Q: The target is a SANT domain-containing protein from Mesangiospermae, with this sequence: MASSWTPRQNKLFEEALAIHDRETPDRWQNVARVVGKSVEDVKRHYEILKEDIKRIERGQIPLPNYTGS

The starting design is an 89-residue minibinder: SSARLKRAYDRIADLVDEIDELVDEHEHEHEHGHELSEREFERRKMELFQELREALIQVRKEAKAAGEDEEEVEQKLVVMTAPALWRLA

Predicted structure:
């Protein structure tokens, strides 16, 4: 099921990553706590965003299909 | 080079803001049933993605020239782009 992230949760994610900016053993636990998501969800969110950036750089990110017929 | 890196990051921030505005505009127009705006939304989204691609490449180039750590640059780019990327998915 697709992740259900609100604008507030994404803003908290951004802020938490800026504060917890190194790979420490408790980094993702701290981010999850701030955002109100599980550790697994925030790790997945971060990995998805990293891959999306790489796709954009390669011109490969899938765009939503235009289906407004 | 530090100034160029800063300008490259500033460009990302500007594009993120533009994407947010585009999505907000689209949601408002959708509420009013404007079908032609769907094609315009997709066109403008494509343009912003192409500009974002160029800006991301520029950030990585300038960061490398400035001797910045690649992992830290990646993390900063994730932080900066997250609002735009999740809205477009």
């Amino acid at each position: 099921m697709a992740s259900s992230w609100t604008p507030r949760q994404n803003k908290l994610f951004e802020e938490a990553l800026a504060i917890h900016d190194r790979e420490t053993p408790d980094r993702w636990q701290n981010v999850a706590r701030v955002v109100g998501k599980s550790v697994e969800d925030v790790k997945r969110h971060y990995e998805i965003l990293k891959e999306d950036i790489k796709r954009i750089e390669r011109g490969q990110i899938p765009l939503p299909n235009y289906t407004g017929s | 080079s530090s100034a160029r890196l800063k300008r490259a990051y500033d460009r990302i921030a500007d594009l993120v803001d533009e994407i947010d505005e585009l999505v907000d505009e689209h949601e408002h127009e959708h509420e009013h049933g404007h079908e032609l705006s769907e094609r315009e939304f997709e066109r403008r989204k494509m343009e912003l993605f192409q500009e974002l691609r160029e800006a991301l490449i520029q950030v990585r180039k300038e960061a490398k020239a400035a001797g910045e750590d690649e992992e830290e640059v990646e993390q900063k780019l994730v932080v900066m782009t997250a609002p735009a990327l999740w809205r477009l998915a």

How does it sit on the target?

A: The structures are models, and every binding outcome is computed from them rather than measured. From the binder's second helix, Phe49, Arg53 and Leu56 cover a patch around target Ile56, while Arg60 forms a salt bridge with target Glu57. From the third helix, Gln75 hydrogen-bonds to target Asp21 and Arg27, Val78 nestles against target Leu49 and its neighbours, and Trp86 reaches target Pro7 and Asn10.

Q: What does L52K do in the binder's second helix?

A: It is predicted to bind more weakly than the starting design, which remains the current lead. Both leucine and lysine only graze target Ile56, so the contacts explain little. Placing a charge beside that hydrophobic patch may be costly.

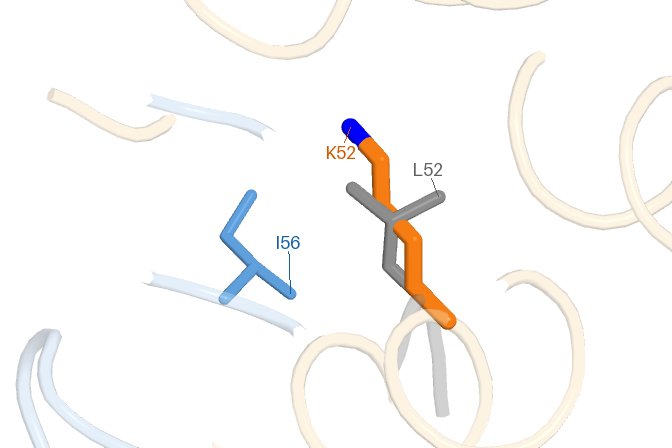
L52K beside target Ile56, with the old side chain gray, the new one orange and the target residue blue. These views use one predicted model apiece and draw its polar contacts as dashes; only those that persist from model to model count as bonds in the text.

Q: And R53K, next door?

A: It scores about level with the current lead and is not kept. Lysine still rests against target Ile56 and Glu57 and adds Gly59, perhaps offsetting the loss of arginine's hydrogen bond to the Glu57 backbone.

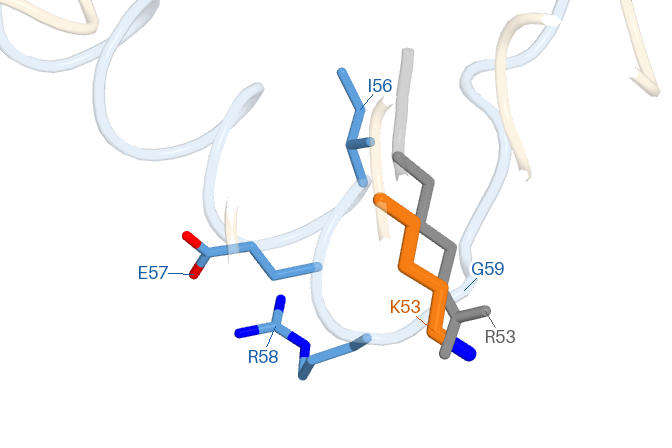
R53K with target Ile56, Glu57, Arg58 and Gly59.

Q: How does V78I fare in the third helix?

A: Predicted binding is essentially unchanged, so valine stays. Either side chain meets target Tyr46, Leu49, Lys50 and Ile53, and the extra carbon finds no new partner.

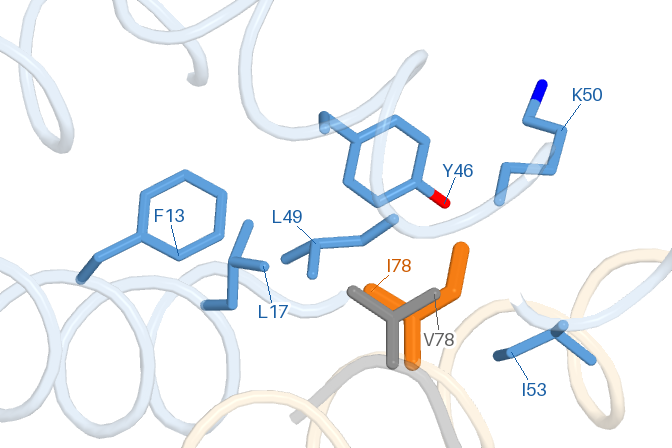
V78I among target Tyr46, Leu49, Lys50 and Ile53.

Q: What about Q75R, a turn earlier?

A: This candidate roughly ties the current lead and is set aside. Arginine preserves the hydrogen bond to the backbone of target Asp21 and touches Glu23. However, it brings a positive charge near target Arg27, where glutamine offers a hydrogen bond, and these effects may cancel.

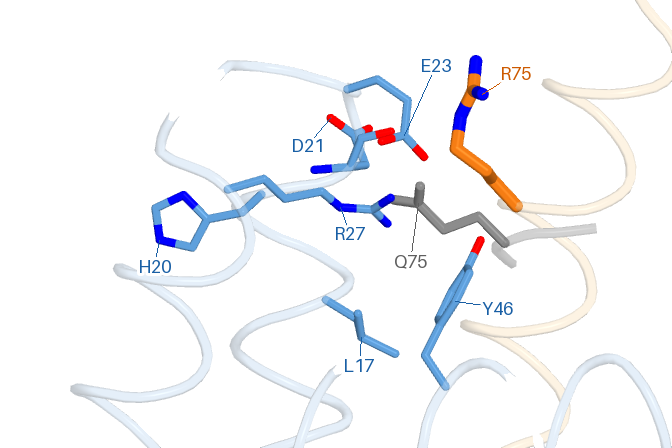
Q75R with target Asp21, Glu23 and Arg27.

Q: What does E38K do in the second helix?

A: It scores about the same as the current lead and is not carried forward. Neither side chain makes lasting contact with the target, which probably explains why reversing the charge matters so little.

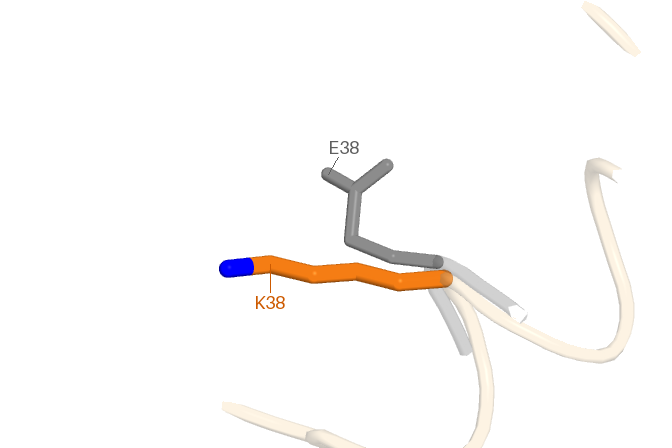
E38K with the old binder laid onto the new pose and no target residue close enough to be drawn.

Q: And Q75Y, back in the third helix?

A: It is predicted to bind more tightly and becomes the current lead. Glutamine's hydrogen bonds to target Asp21 and Arg27 give way to bonds with the backbones of Leu17 and His20. The tyrosine lies against target Leu17, Arg27, Trp28 and Tyr46, and a backbone hydrogen bond also links it to Tyr46.

The gain plausibly comes from a broad ring that buries surface while its hydroxyl satisfies polar groups. Nearby, binder Glu72 gains a salt bridge with target Arg27, although it and binder Asp69 now sit near the like-charged target Glu23.

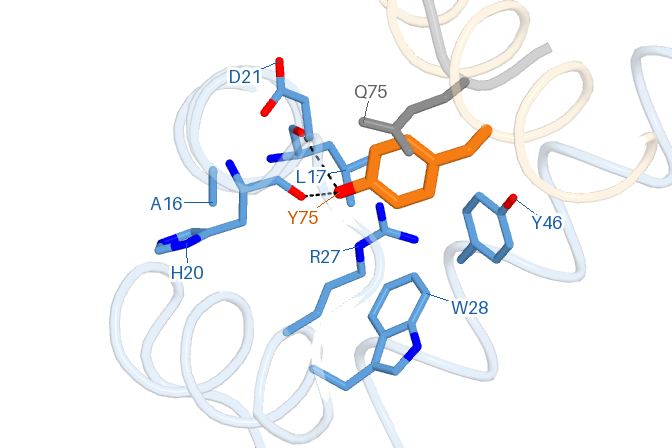
Q75Y among target Leu17, His20, Arg27, Trp28 and Tyr46.

Q: What comes of M46H in the second helix?

A: The prediction hardly moves, and methionine stays. Histidine leans on target Ile61, where methionine has no consistent partner, but the added contact brings no clear benefit.

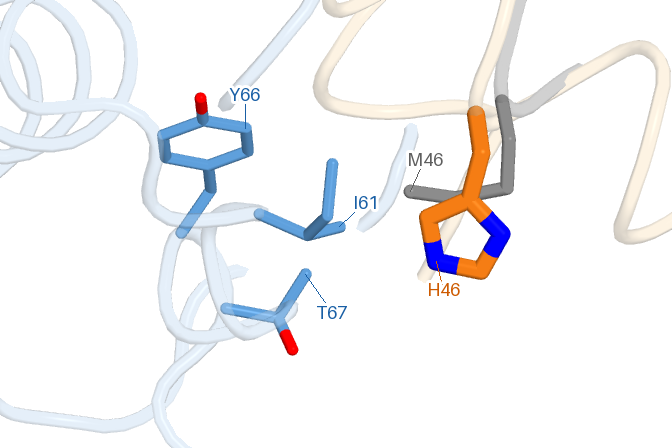
M46H with target Ile61, Tyr66 and Thr67.

Q: And M46Q?

A: It also scores on a par with the current lead and is dropped. Glutamine merely brushes target Ile61 and Tyr66, suggesting a position at the rim of the interface.

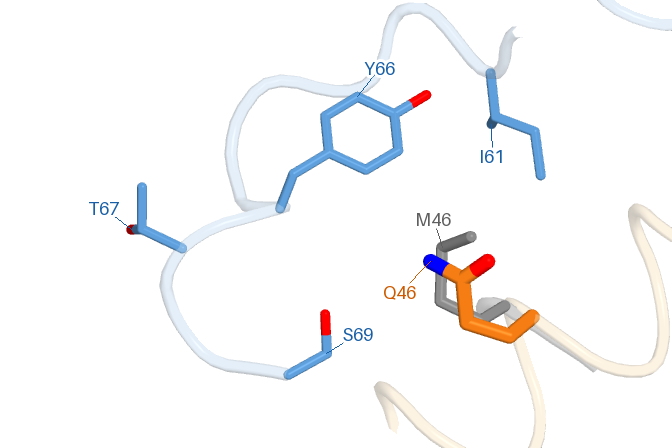
M46Q near target Ile61, Tyr66, Thr67 and Ser69.

Q: How does R53F fare in that helix?

A: It scores far below the current lead and is discarded. Phenylalanine contacts target Ile56, Glu57 and Gly59 but loses the hydrogen bond to the Glu57 backbone. Lysine loses that bond too without a clear penalty, albeit on an earlier lead. The likelier explanation is that a flexible, positive side chain suits this acidic neighbourhood better than a rigid, neutral ring.

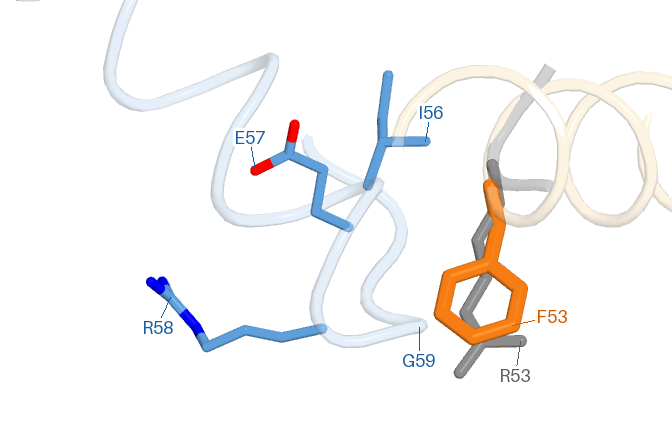
R53F with target Ile56, Glu57, Arg58 and Gly59.

Q: What about P83R in the third helix?

A: Predicted binding stays much the same, so proline remains. Arginine turns simple contact with target Glu14 into a salt bridge. Meanwhile, binder Glu72 and Glu74 lose their bridges to target Arg27 and Lys50, and binder Asp69 no longer crowds target Glu23. The gains and losses may balance.

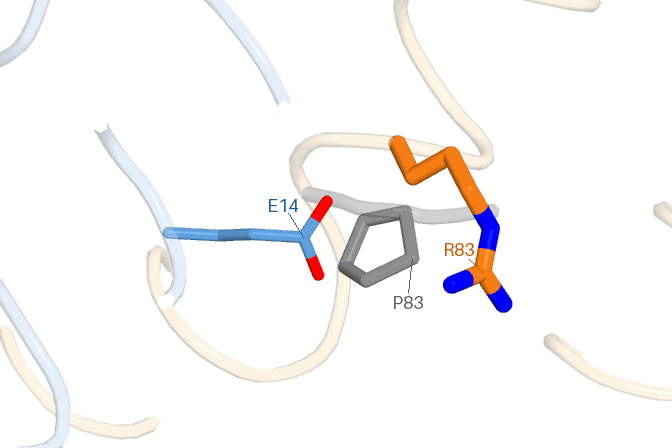
P83R beside target Glu14.

Q: And E42T in the second helix?

A: The result is a near tie, and the substitution is not kept. Although binder Glu42 touches target Tyr66 in the starting design, it has no regular partner in the current lead, and threonine finds none either. Binder Trp86 also loses touch with target Pro7, at no evident cost.

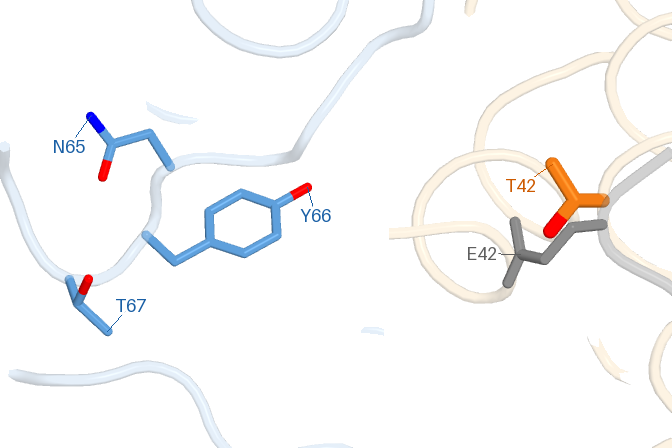
E42T near target Asn65, Tyr66 and Thr67.

Q: What happens with W86R, toward the end of the third helix?

A: This candidate scores above the current lead and replaces it, carrying Q75Y along. Tryptophan rests on target Pro7 and Asn10, whereas arginine meets Asn10, Glu14 and Tyr66 and forms a salt bridge with Glu14. Its long, charged side chain seems well matched to this polar patch. Binder Glu71 also moves clear of target Glu23 and pairs with Lys50, which may contribute.

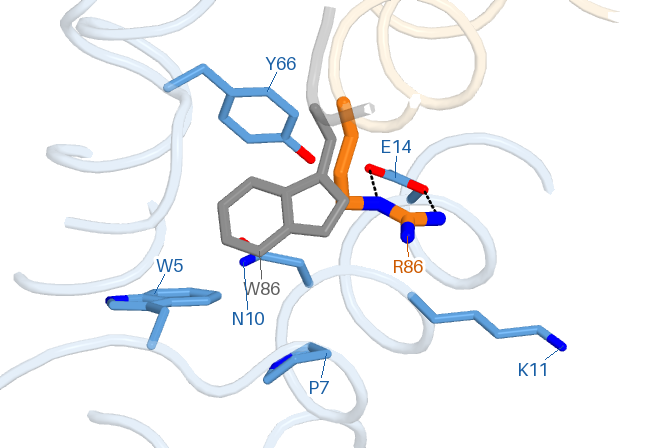
W86R with target Pro7, Asn10, Glu14 and Tyr66.

Q: What does Q50A do in the second helix?

A: It makes little predicted difference, and glutamine stays. Alanine gives up only a glancing contact with target Ile61, while binder Ala82 slips away from target Leu49.

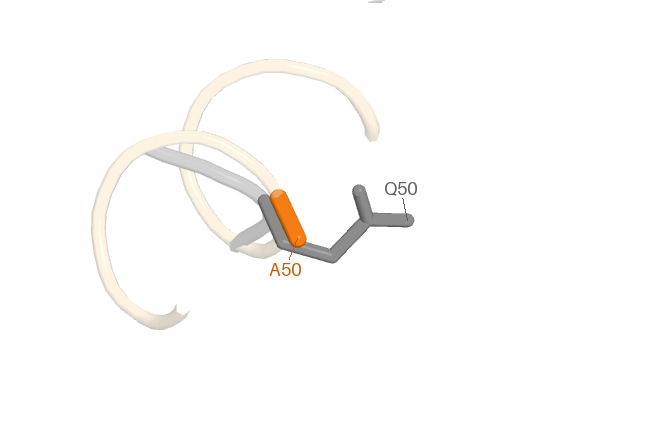
Q50A, with no target residue close enough to be drawn.

Q: And A82F in the third helix?

A: It scores about even with the current lead and is passed over. Alanine touches only target Leu49, while phenylalanine also reaches Asn10, Phe13, Glu14 and Tyr66. Charge effects may offset this: binder Glu71 loses its bridge to target Lys50 and nears Glu23, and binder Arg86 approaches target Lys11.

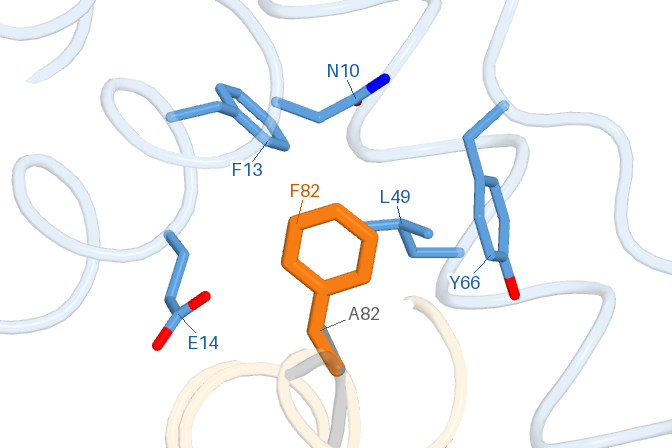
A82F among target Asn10, Phe13, Glu14, Leu49 and Tyr66.

Q: How about V78A, a turn earlier?

A: Binding is predicted to be similar, and valine is retained. Alanine keeps target Leu49 but loses Tyr46, Lys50 and Ile53, and binder Glu71 again loses its salt bridge. The contacts do not explain why this is tolerated.

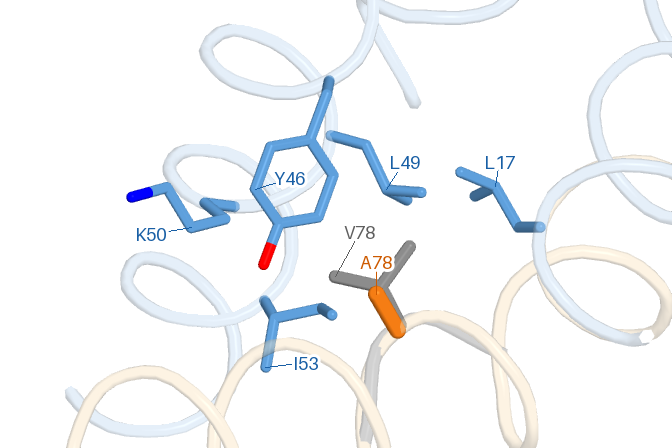
V78A with target Tyr46, Leu49, Lys50 and Ile53.

Q: What does M46E do in the second helix?

A: It scores neither clearly above nor below the current lead, which stands. Methionine now rests against target Ile61, and glutamate does likewise. The bridge from binder Glu71 to target Lys50 disappears, again without an apparent penalty.

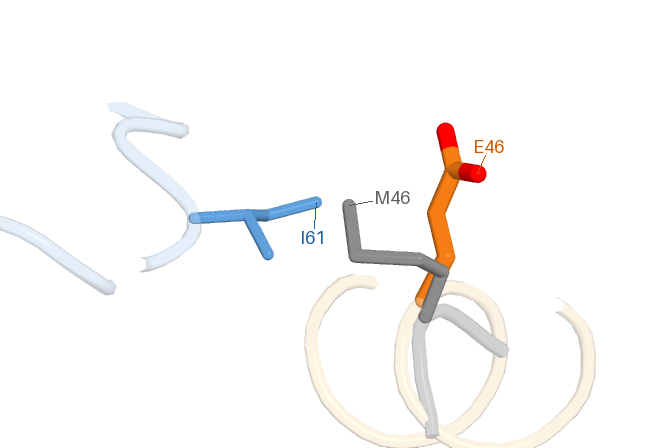
M46E beside target Ile61.

Q: And F49L, a turn further along?

A: The prediction is roughly unchanged, so phenylalanine stays. The smaller leucine holds on to target Ile61 but loses Ile56 and Leu63, and binder Leu52 also parts from target Ile56. Why this costs so little is unclear from the contacts.

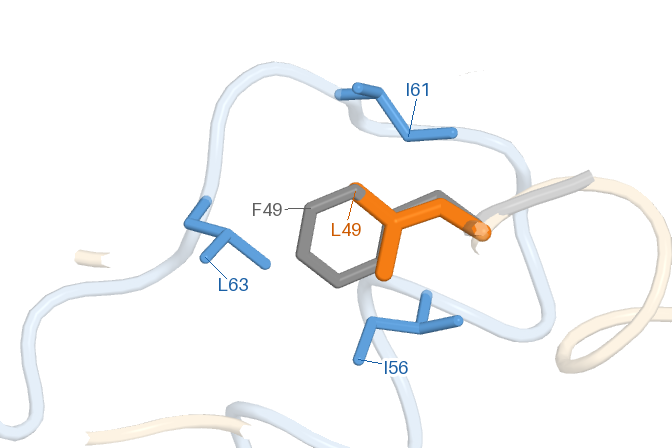
F49L with target Ile56, Ile61 and Leu63.

Q: Which design comes out best overall?

A: Q75Y/W86R is predicted to bind far more tightly than the starting design, and its interface is modelled with confidence. Its sequence is: SSARLKRAYDRIADLVDEIDELVDEHEHEHEHGHELSEREFERRKMELFQELREALIQVRKEAKAAGEDEEEVEYKLVVMTAPALRRLA

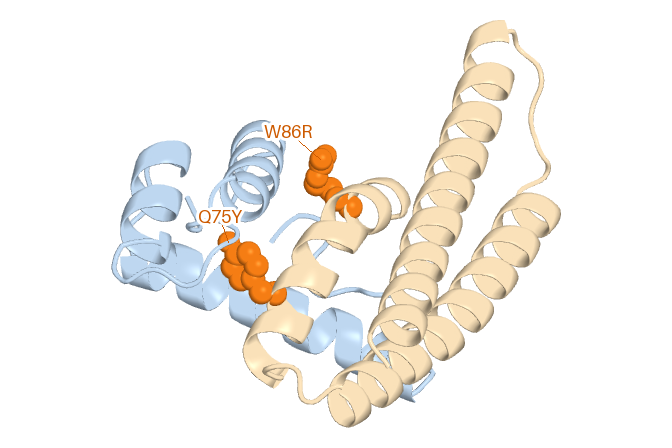
The whole final complex, with the target pale blue, the binder pale orange and the Q75Y/W86R side chains as orange spheres.

Q: What does this target want from a binder?

A: On the binder's third helix, the predictions favor tyrosine at 75, combining ring contacts around target Leu17 and Trp28 with hydrogen bonds to the backbone. They also favor arginine at 86, beside target Glu14. Between these, binder Val78, Val79 and Ala82 supply nonpolar contact, with latitude in size at 78 and 82.

On the second helix, the favored design sets hydrophobic residues at 49, 52 and 56 against the target's isoleucine-rich patch, with Arg53 and Arg60 facing target Glu57. Leucine is tolerated at binder position 49, as is lysine at 53. The predictions argue against lysine at 52 and especially phenylalanine at 53, and show little response to the substitutions tried at 38, 42, 46, 50 and 83.